The starting design is an 80-residue helical minibinder set against a DUF4240 domain-containing protein from Chitinophaga.

Target sequence: MNMQAIFDHFNTHQEIPVDDVTWMIANKLEVYNALQVRTNRNFAIRLLASLVDLRKTYMHDIGIQDIAFGCLMVALHRQIGDCLLVWKAKNTDFDTYCGVDIELVPFMGLPATIAYLKTNTDPDAAKALTYIAGCDEEEDFGDLDRYYAHNDQHWFMTM

Starting binder: MSLREELEKEMRKFLKVFFKKRGLDEEVLEKVRKKQLIAIKYASDDFLKEDLAAVREYLETGKISKDQLEYINRYIKKAQ

The predicted pose of the binder on its target:
């Protein structure tokens, strides 16, 4: 199994099989490196959706770290609207809600994220905005540039 | 007592037992509790019910899920 075979299957079938997801959560740095070489937002979105779905079924051992990994893969494509996809993934269940880093949601920065959420009519946008407003900017977000400076070193990338 | 207030009470008991078993400082406990209170404040009723059941299971049996143990330990590390 390698990233080229996984990408070829996705391009042909528009799907990511369970075995490919299982391999990728065991080889997160390879996935990260491949997506840095050649970005693929649709693949990253499908990967995150697959991780969420597999976790919800309780038939697969998808951990909080694996959801956070999927969130990072989406976040790194830097499309502002995807902050809601990350927020929704963080809300998969209570433990994921607590355990996935809130820093993954404002990947375009707090001002841009807040501005986007204020204009979005999705009820989840209001919930995300309310949660972020309840956080302490310095304590809970710290320096987002530093957070995103070393993406291979996050706690969830090495588990 | 509301679901949220009940969970806040049981969460405090959870943290006291958890921290006592590990010899962890009360100052660290209060920082972790503040983070849990934010999560509780904005959580849906379904999430509150889910967490209350897990907290009660720990208080009754000492069992804790891998996921909950993982994020609580990360909160502790961040609070230190």
């Amino acid at each position: 199994m390698n990233m080229q075979a996984i990408f070829d299957h996705f391009n042909t079938h528009q799907e990511i099989p369970v075995d490919d997801v299982t391999w990728m959560i065991a080889n997160k740095l390879e996935v990260y490196n491949a997506l840095q070489v050649r970005t693929n937002r649709n693949f990253a979105i499908r990967l995150l959706a697959s991780l969420v779905d597999l976790r919800k079924t309780y038939m697969h051992d998808i951990g909080i770290q694996d959801i956070a990994f999927g969130c990072l893969m989406v976040a790194l494509h830097r499309q502002i609207g995807d902050c809601l996809l990350v927020w929704k993934a963080k809300n998969t269940d209570f433990d994921t809600y607590c355990g996935v880093d809130i820093e993954l949601v404002p990947f375009m920065g707090l001002p841009a994220t807040i501005a986007y959420l204020k204009t979005n009519t999705d009820p989840d946008a209001a919930k995300a905005l309310t949660y972020i407003a309840g956080c302490d900017e310095e304590e809970d977000f710290g320096d987002l540039d530093r957070y995103y400076a070393h993406n291979d070193q996050h706690w969830f990338m090495t588990m | 007592m509301s679901l949220r207030e009940e969970l806040e009470k049981e969460m405090r008991k959870f943290l006291k037992v958890f921290f006592k078993k590990r010899g962890l400082d009360e100052e660290v406990l209060e920082k972790v509790r503040k983070k849990q209170l934010i999560a509780i404040k904005y959580a849906s009723d379904d999430f509150l019910k889910e967490d209350l059941a897990a907290v009660r299971e720990y208080l009754e049996t000492g069992k804790i899920s891998k996921d909950q143990l993982e994020y609580i330990n990360r909160y502790i590390k961040k609070a230190q």

The binder's second helix lies against the target's Tyr97 and Tyr131, its third meets the target's Phe94, and its fourth runs past the target's Asp95, Asp101 and Trp155. All structures and outcomes here are model predictions, and none has been measured. Each candidate is compared with the parent sequence, the best design up to that point.

What happens on changing arginine 74 to lysine? This fourth-helix arginine forms a salt bridge with the target's Asp101, hydrogen-bonds to the Gly99 backbone and rests on Trp155. Predicted affinity is about the same, and the parent stays. Lysine keeps all three interactions, probably because it too offers a positive charge on a flexible stalk.

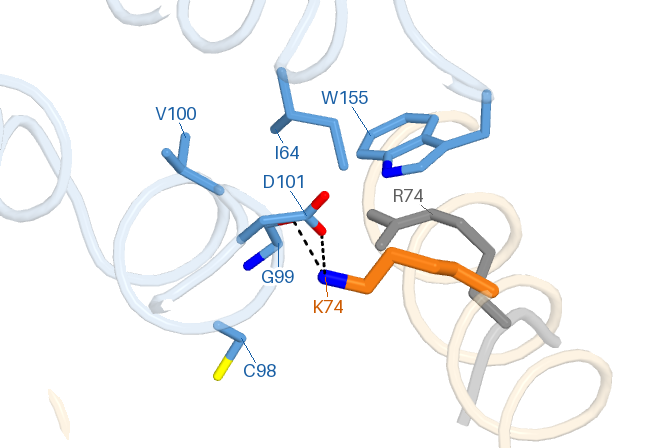
Arginine 74 to lysine near the target's Gly99, Asp101 and Trp155, with the old side chain gray, the new one orange and target residues blue. Here and below, any dashes link polar atoms that lie close in one sampled model; only those that persist from model to model count as bonds in the text.

How does a candidate fare with phenylalanine 47 to lysine, glutamate 50 to glutamine and glutamate 70 to aspartate? In the third helix, Phe47 nestles among the target's Asn91, Asp93, Phe94 and Tyr97, and Glu50 touches Phe94. In the fourth, Glu70 meets the target's Trp155 and Met159. Predicted affinity falls sharply, and the candidate is dropped. No reliable bound arrangement emerges. Losing the ring at 47 is a plausible cause, but the mutations cannot be separated.

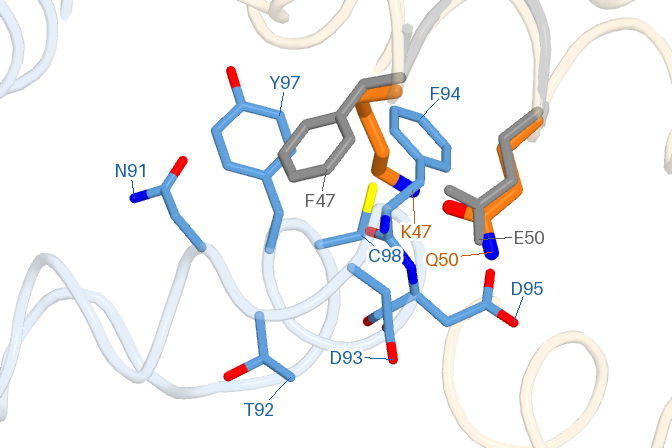
Phenylalanine 47 to lysine and glutamate 50 to glutamine, overlaid on the parent's pose near the target's Asp93, Phe94 and Tyr97.

What about phenylalanine 47 to glutamate alone, replacing the ring that lies against the target's Phe94 and Tyr97? This candidate ranks far lower and is discarded. Again the model cannot place the binder with confidence. Glutamate probably gives up aromatic packing while bringing a negative charge close to the target's Asp93.

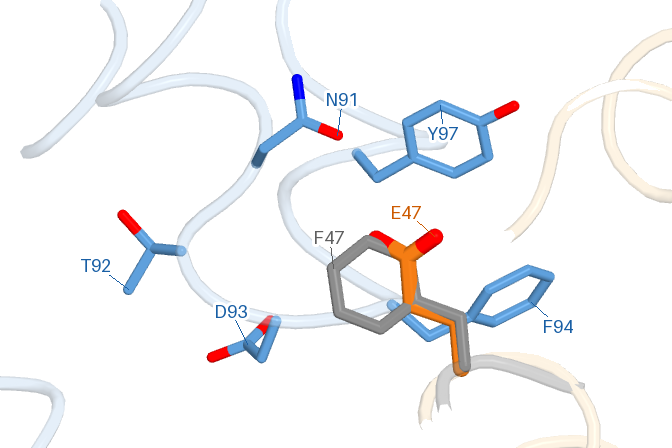
Phenylalanine 47 to glutamate, overlaid on the parent's pose near the target's Asp93, Phe94 and Tyr97.

How does arginine 74 to tyrosine affect the site where the binder meets the target's Gly99, Asp101 and Trp155? Predicted affinity is much lower, so arginine stays. Tyrosine touches Trp155 and hydrogen-bonds to Asp101, but the salt bridge and the bond to Gly99 are gone. Since lysine is tolerated, charge or flexibility seems to matter here.

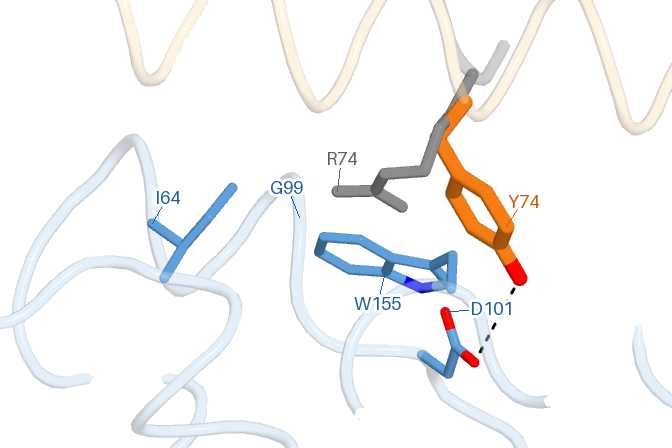
Arginine 74 to tyrosine beside the target's Gly99, Asp101 and Trp155.

What follows from aspartate 51 to glycine, at a third-helix position that presses on the target's Phe94? The mutation is expected to enhance affinity, and the candidate becomes the parent sequence. Glycine hardly reaches Phe94, but the binder's Glu50 gains a hydrogen bond to that residue's backbone, and its Asp67 and Glu70 make new contacts with the target's Ile64. Clearing a side chain away from the ring may let the binder settle better.

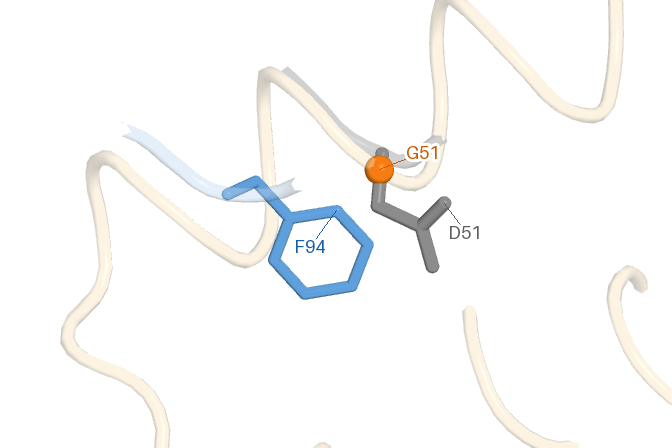
Aspartate 51 to glycine beside the target's Phe94.

What if lysine 34 to valine, alanine 43 to leucine and glutamate 50 to arginine come together? Lys34, in the second helix, grazes the target's Glu139. Ala43, in the following loop, touches the target's Tyr97 and bonds to it through the backbone, while Glu50 bonds to the target's Phe94. The candidate ranks far lower and is set aside. Val34 and Arg50 find no lasting partner. Leu43 touches the target's Phe94 and Tyr97 without the hydrogen bond, and the binder's Phe47 loses both rings, suggesting that leucine crowds it out.

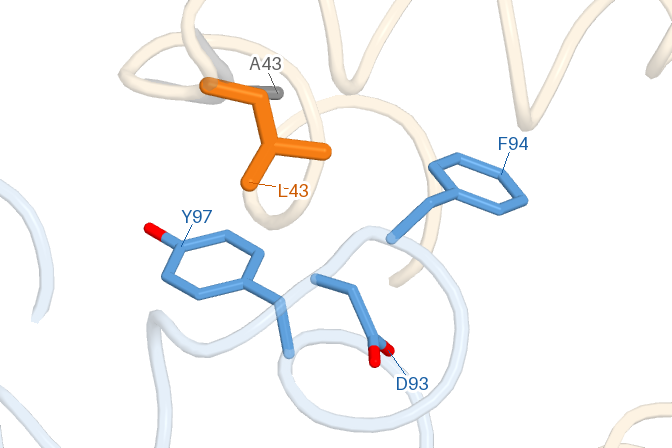
Alanine 43 to leucine near the target's Phe94 and Tyr97, with the parent overlaid on the new pose.

Where does glycine 51 to tyrosine lead, given that glycine only brushes the target's Phe94? Predicted affinity falls, and glycine is kept. Tyrosine does pack against Phe94, as aspartate did, yet both rank below glycine. The inference is that this spot benefits from free space.

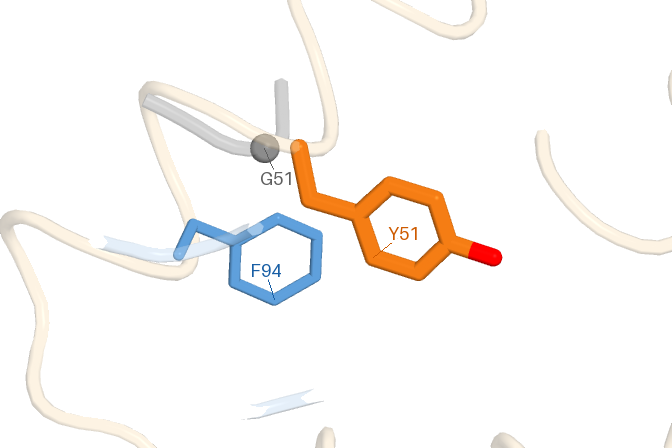
Glycine 51 to tyrosine beside the target's Phe94.

What is the effect of isoleucine 38 to phenylalanine, phenylalanine 47 to histidine and aspartate 67 to serine? Ile38, in the second helix, touches the target's Tyr131, and Phe47 sits by the target's Asn91, Phe94 and Tyr97. Asp67, in the fourth helix, pairs with the target's Arg55 but lies near its similarly charged Asp95.

Predicted affinity rises, and all three mutations enter the parent sequence. Phe38 extends to the target's Gly134 and Cys135, while His47 keeps the ring packing and adds a hydrogen bond to the target's Asn91 backbone. Ser67 hydrogen-bonds to both Arg55 and Asp95, probably relieving repulsion. The binder's first-helix Leu7 and Met11 also reach the target's Phe94. The credit belongs to the set as a whole.

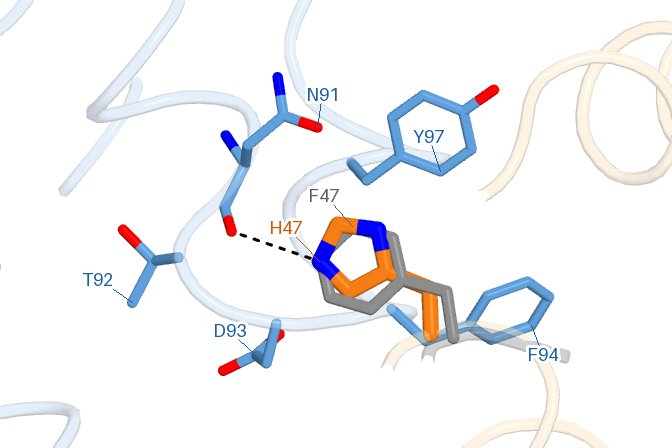
Phenylalanine 47 to histidine among the target's Asn91, Asp93, Phe94 and Tyr97.

How do alanine 43 to tyrosine, glutamine 68 to tryptophan and tyrosine 75 to phenylalanine play out? The old residues each make a hydrogen bond involving backbone, to the target's Tyr97, Asp95 and Cys98 respectively, the latter two from the fourth helix. The combination is expected to reduce affinity greatly and is not kept. All three bonds disappear and the binder shifts, pulling its Leu7 and Met11 off the target's Phe94. Tyr43 reaches the target's Phe94 and Tyr97, apparently without making up the loss.

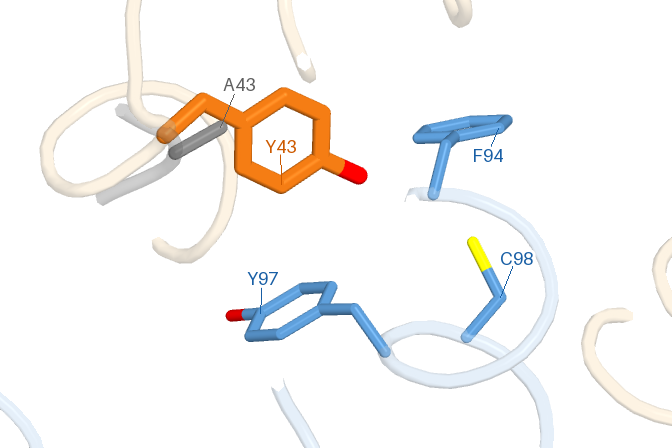
Alanine 43 to tyrosine near the target's Phe94, Tyr97 and Cys98.

What does glutamate 50 to isoleucine do, where the acid touches the target's Asp93 and bonds to the Phe94 backbone? The candidate ranks about level, leaving the parent in place. Isoleucine only skims Phe94, while the binder's His47 gains a hydrogen bond to the target's Asn91. Glutamate's contacts appear replaceable.

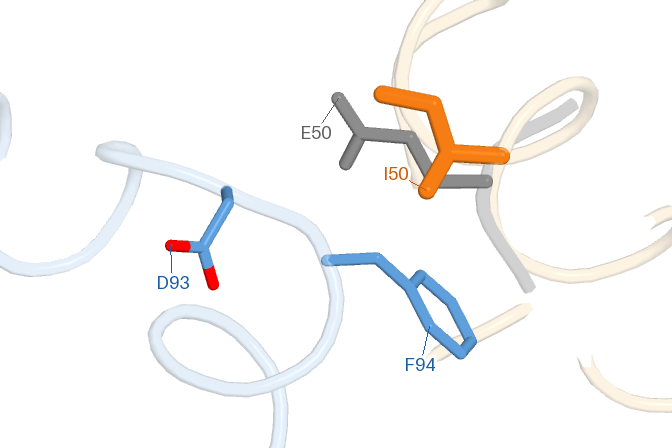
Glutamate 50 to isoleucine beside the target's Asp93 and Phe94.

And tyrosine 71 to asparagine, which removes a fourth-helix ring lying on the target's Phe94, Asp95 and Cys98? Predicted affinity holds roughly steady, and tyrosine remains. Asparagine hydrogen-bonds to the Asp95 backbone, which may offset the lost packing.

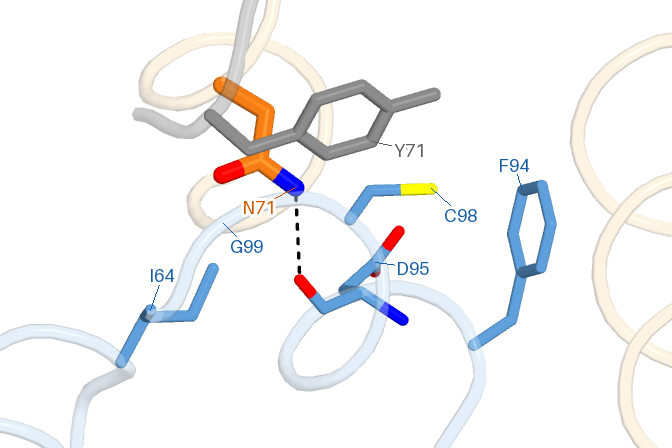
Tyrosine 71 to asparagine near the target's Phe94, Asp95 and Cys98.

What comes of alanine 43 to isoleucine, glutamate 50 to valine and glutamate 70 to lysine? Ala43 and Glu50 bond to the target's Tyr97 and Phe94, while Glu70 spans its Ile64, Trp155 and Met159. Predicted affinity is far lower, so the parent stands. The binder moves, Ile43 and Val50 pack without those hydrogen bonds, and Lys70 retains only Trp155. Isoleucine at 50 is tolerated, so suspicion leans toward positions 43 and 70.

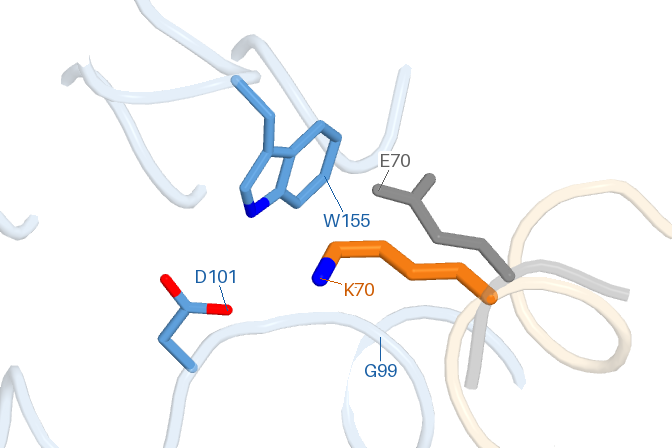
Glutamate 70 to lysine near the target's Asp101 and Trp155, with the parent overlaid on the new pose.

How does the design respond to phenylalanine 38 to leucine, where the ring covers the target's Tyr131, Gly134 and Cys135? Predicted affinity is essentially unchanged, and phenylalanine stays. Leucine touches only Cys135, while the binder's Lys35 regains a salt bridge with the target's Asp140. A ring seems optional here.

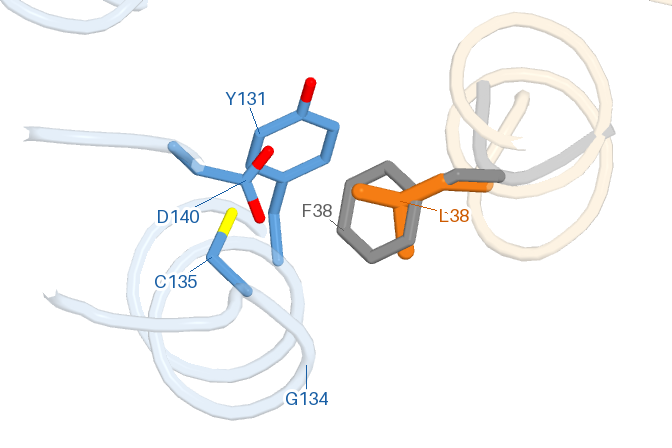
Phenylalanine 38 to leucine near the target's Tyr131, Gly134 and Cys135.

What about glutamate 70 to leucine, tyrosine 75 to arginine and lysine 78 to isoleucine, all in the fourth helix? Glu70 rests on the target's Ile64, Trp155 and Met159, Tyr75 bonds to its Cys98 backbone, and Lys78 pairs with its Asp101 and Glu103. The candidate ranks about the same and is not adopted. Leu70 keeps the packing and adds the target's Gln65, Arg75 preserves the hydrogen bond, and Ile78 makes no consistent contact. The lost salt bridges may matter little, or gains elsewhere may mask them.

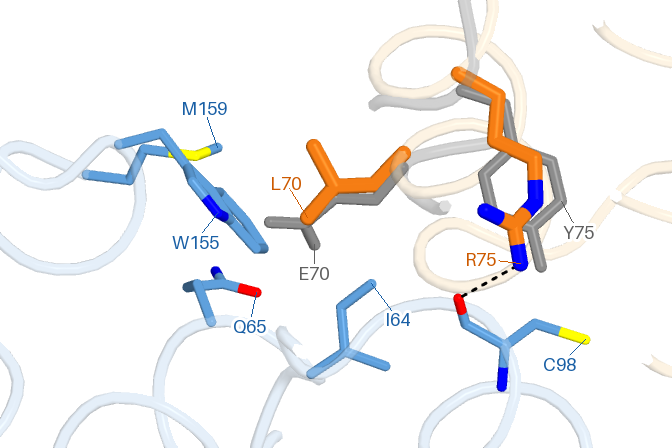
Glutamate 70 to leucine and tyrosine 75 to arginine near the target's Ile64, Cys98, Trp155 and Met159.

What does arginine 74 to lysine do in the current parent, where arginine touches only the target's Trp155? Predicted affinity is again similar, so arginine remains. Lysine also reaches the target's Gly99 and Asp101, but the binder's Lys78 loses Asp101, suggesting an even exchange of partners.

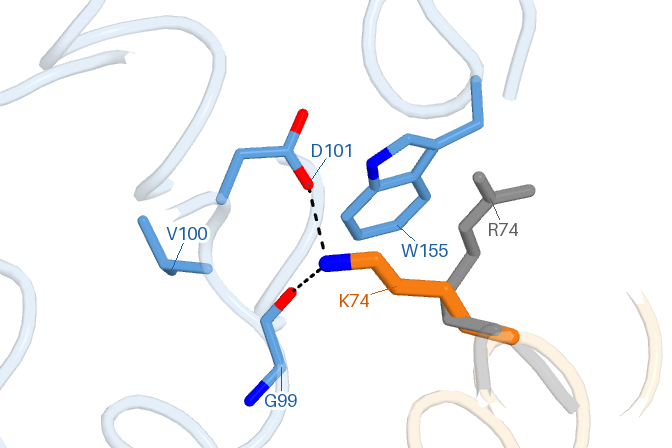
Arginine 74 to lysine near the target's Gly99, Asp101 and Trp155.

What results from histidine 47 to tyrosine, glutamate 70 to arginine and tyrosine 71 to methionine? His47 bonds to the target's Asn91 beside Phe94 and Tyr97, Glu70 contacts the target's Ile64, Trp155 and Met159, and Tyr71 covers its Phe94, Asp95 and Cys98. Predicted affinity drops steeply, and the candidate is rejected. Tyr47 keeps histidine's contacts, Arg70 trades the target's Trp155 for Gln65, and Met71 touches only its Cys98 and Gly99. These contacts do not readily explain so large a fall.

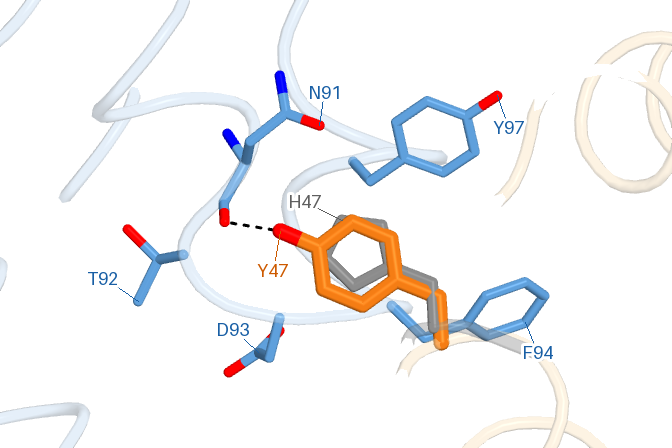
Histidine 47 to tyrosine among the target's Asn91, Phe94 and Tyr97.

How does the binder take alanine 43 to lysine, serine 65 to leucine and arginine 74 to tryptophan? Ala43 bonds to the target's Tyr97, the loop residue Ser65 grazes its Asp95, and Arg74 leans on its Trp155. The candidate ranks far lower and is discarded. No dependable complex is predicted. Bulk at 43 and a ring at 74 both echo earlier declines, though neither is isolated here.

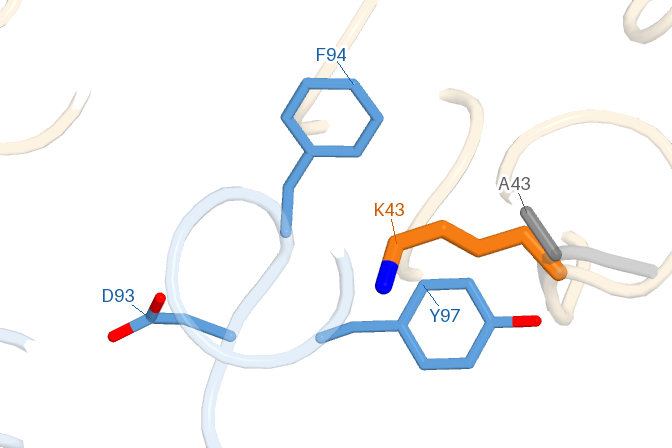
Alanine 43 to lysine near the target's Asp93, Phe94 and Tyr97.

The best design overall carries isoleucine 38 to phenylalanine, phenylalanine 47 to histidine, aspartate 51 to glycine and aspartate 67 to serine. Its predicted affinity is far higher than the starting design's, and its interface is modelled with confidence.

Final binder: MSLREELEKEMRKFLKVFFKKRGLDEEVLEKVRKKQLFAIKYASDDHLKEGLAAVREYLETGKISKSQLEYINRYIKKAQ

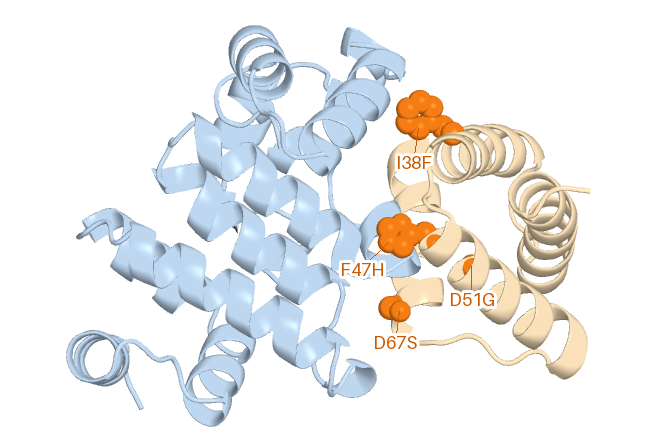
The whole final complex, with the target pale blue, the binder pale orange and side chains that differ from the start as orange spheres.

The predictions favor a binder fitted closely around the target's Phe94 and Tyr97. Binder position 47 suits a ring such as histidine or phenylalanine, rather than glutamate or probably lysine. Position 51 does best as glycine, and Leu7 and Met11 add nonpolar contact with the target's Phe94. Alanine looks safest at 43: every larger residue there accompanies a steep predicted loss, though always alongside other mutations.

Around that center, the predictions favor a hydrophobic residue at 38, a small neutral hydrogen-bonding residue at 67 between the target's Arg55 and Asp95, and arginine or lysine at 74 near its Asp101 and Trp155. Positions 50 and 71 allow some variation. They argue against a ring at 74 and, less firmly, against a positive charge at 70 or losing the hydrogen bonds to the target's Tyr97, Asp95 and Cys98 together.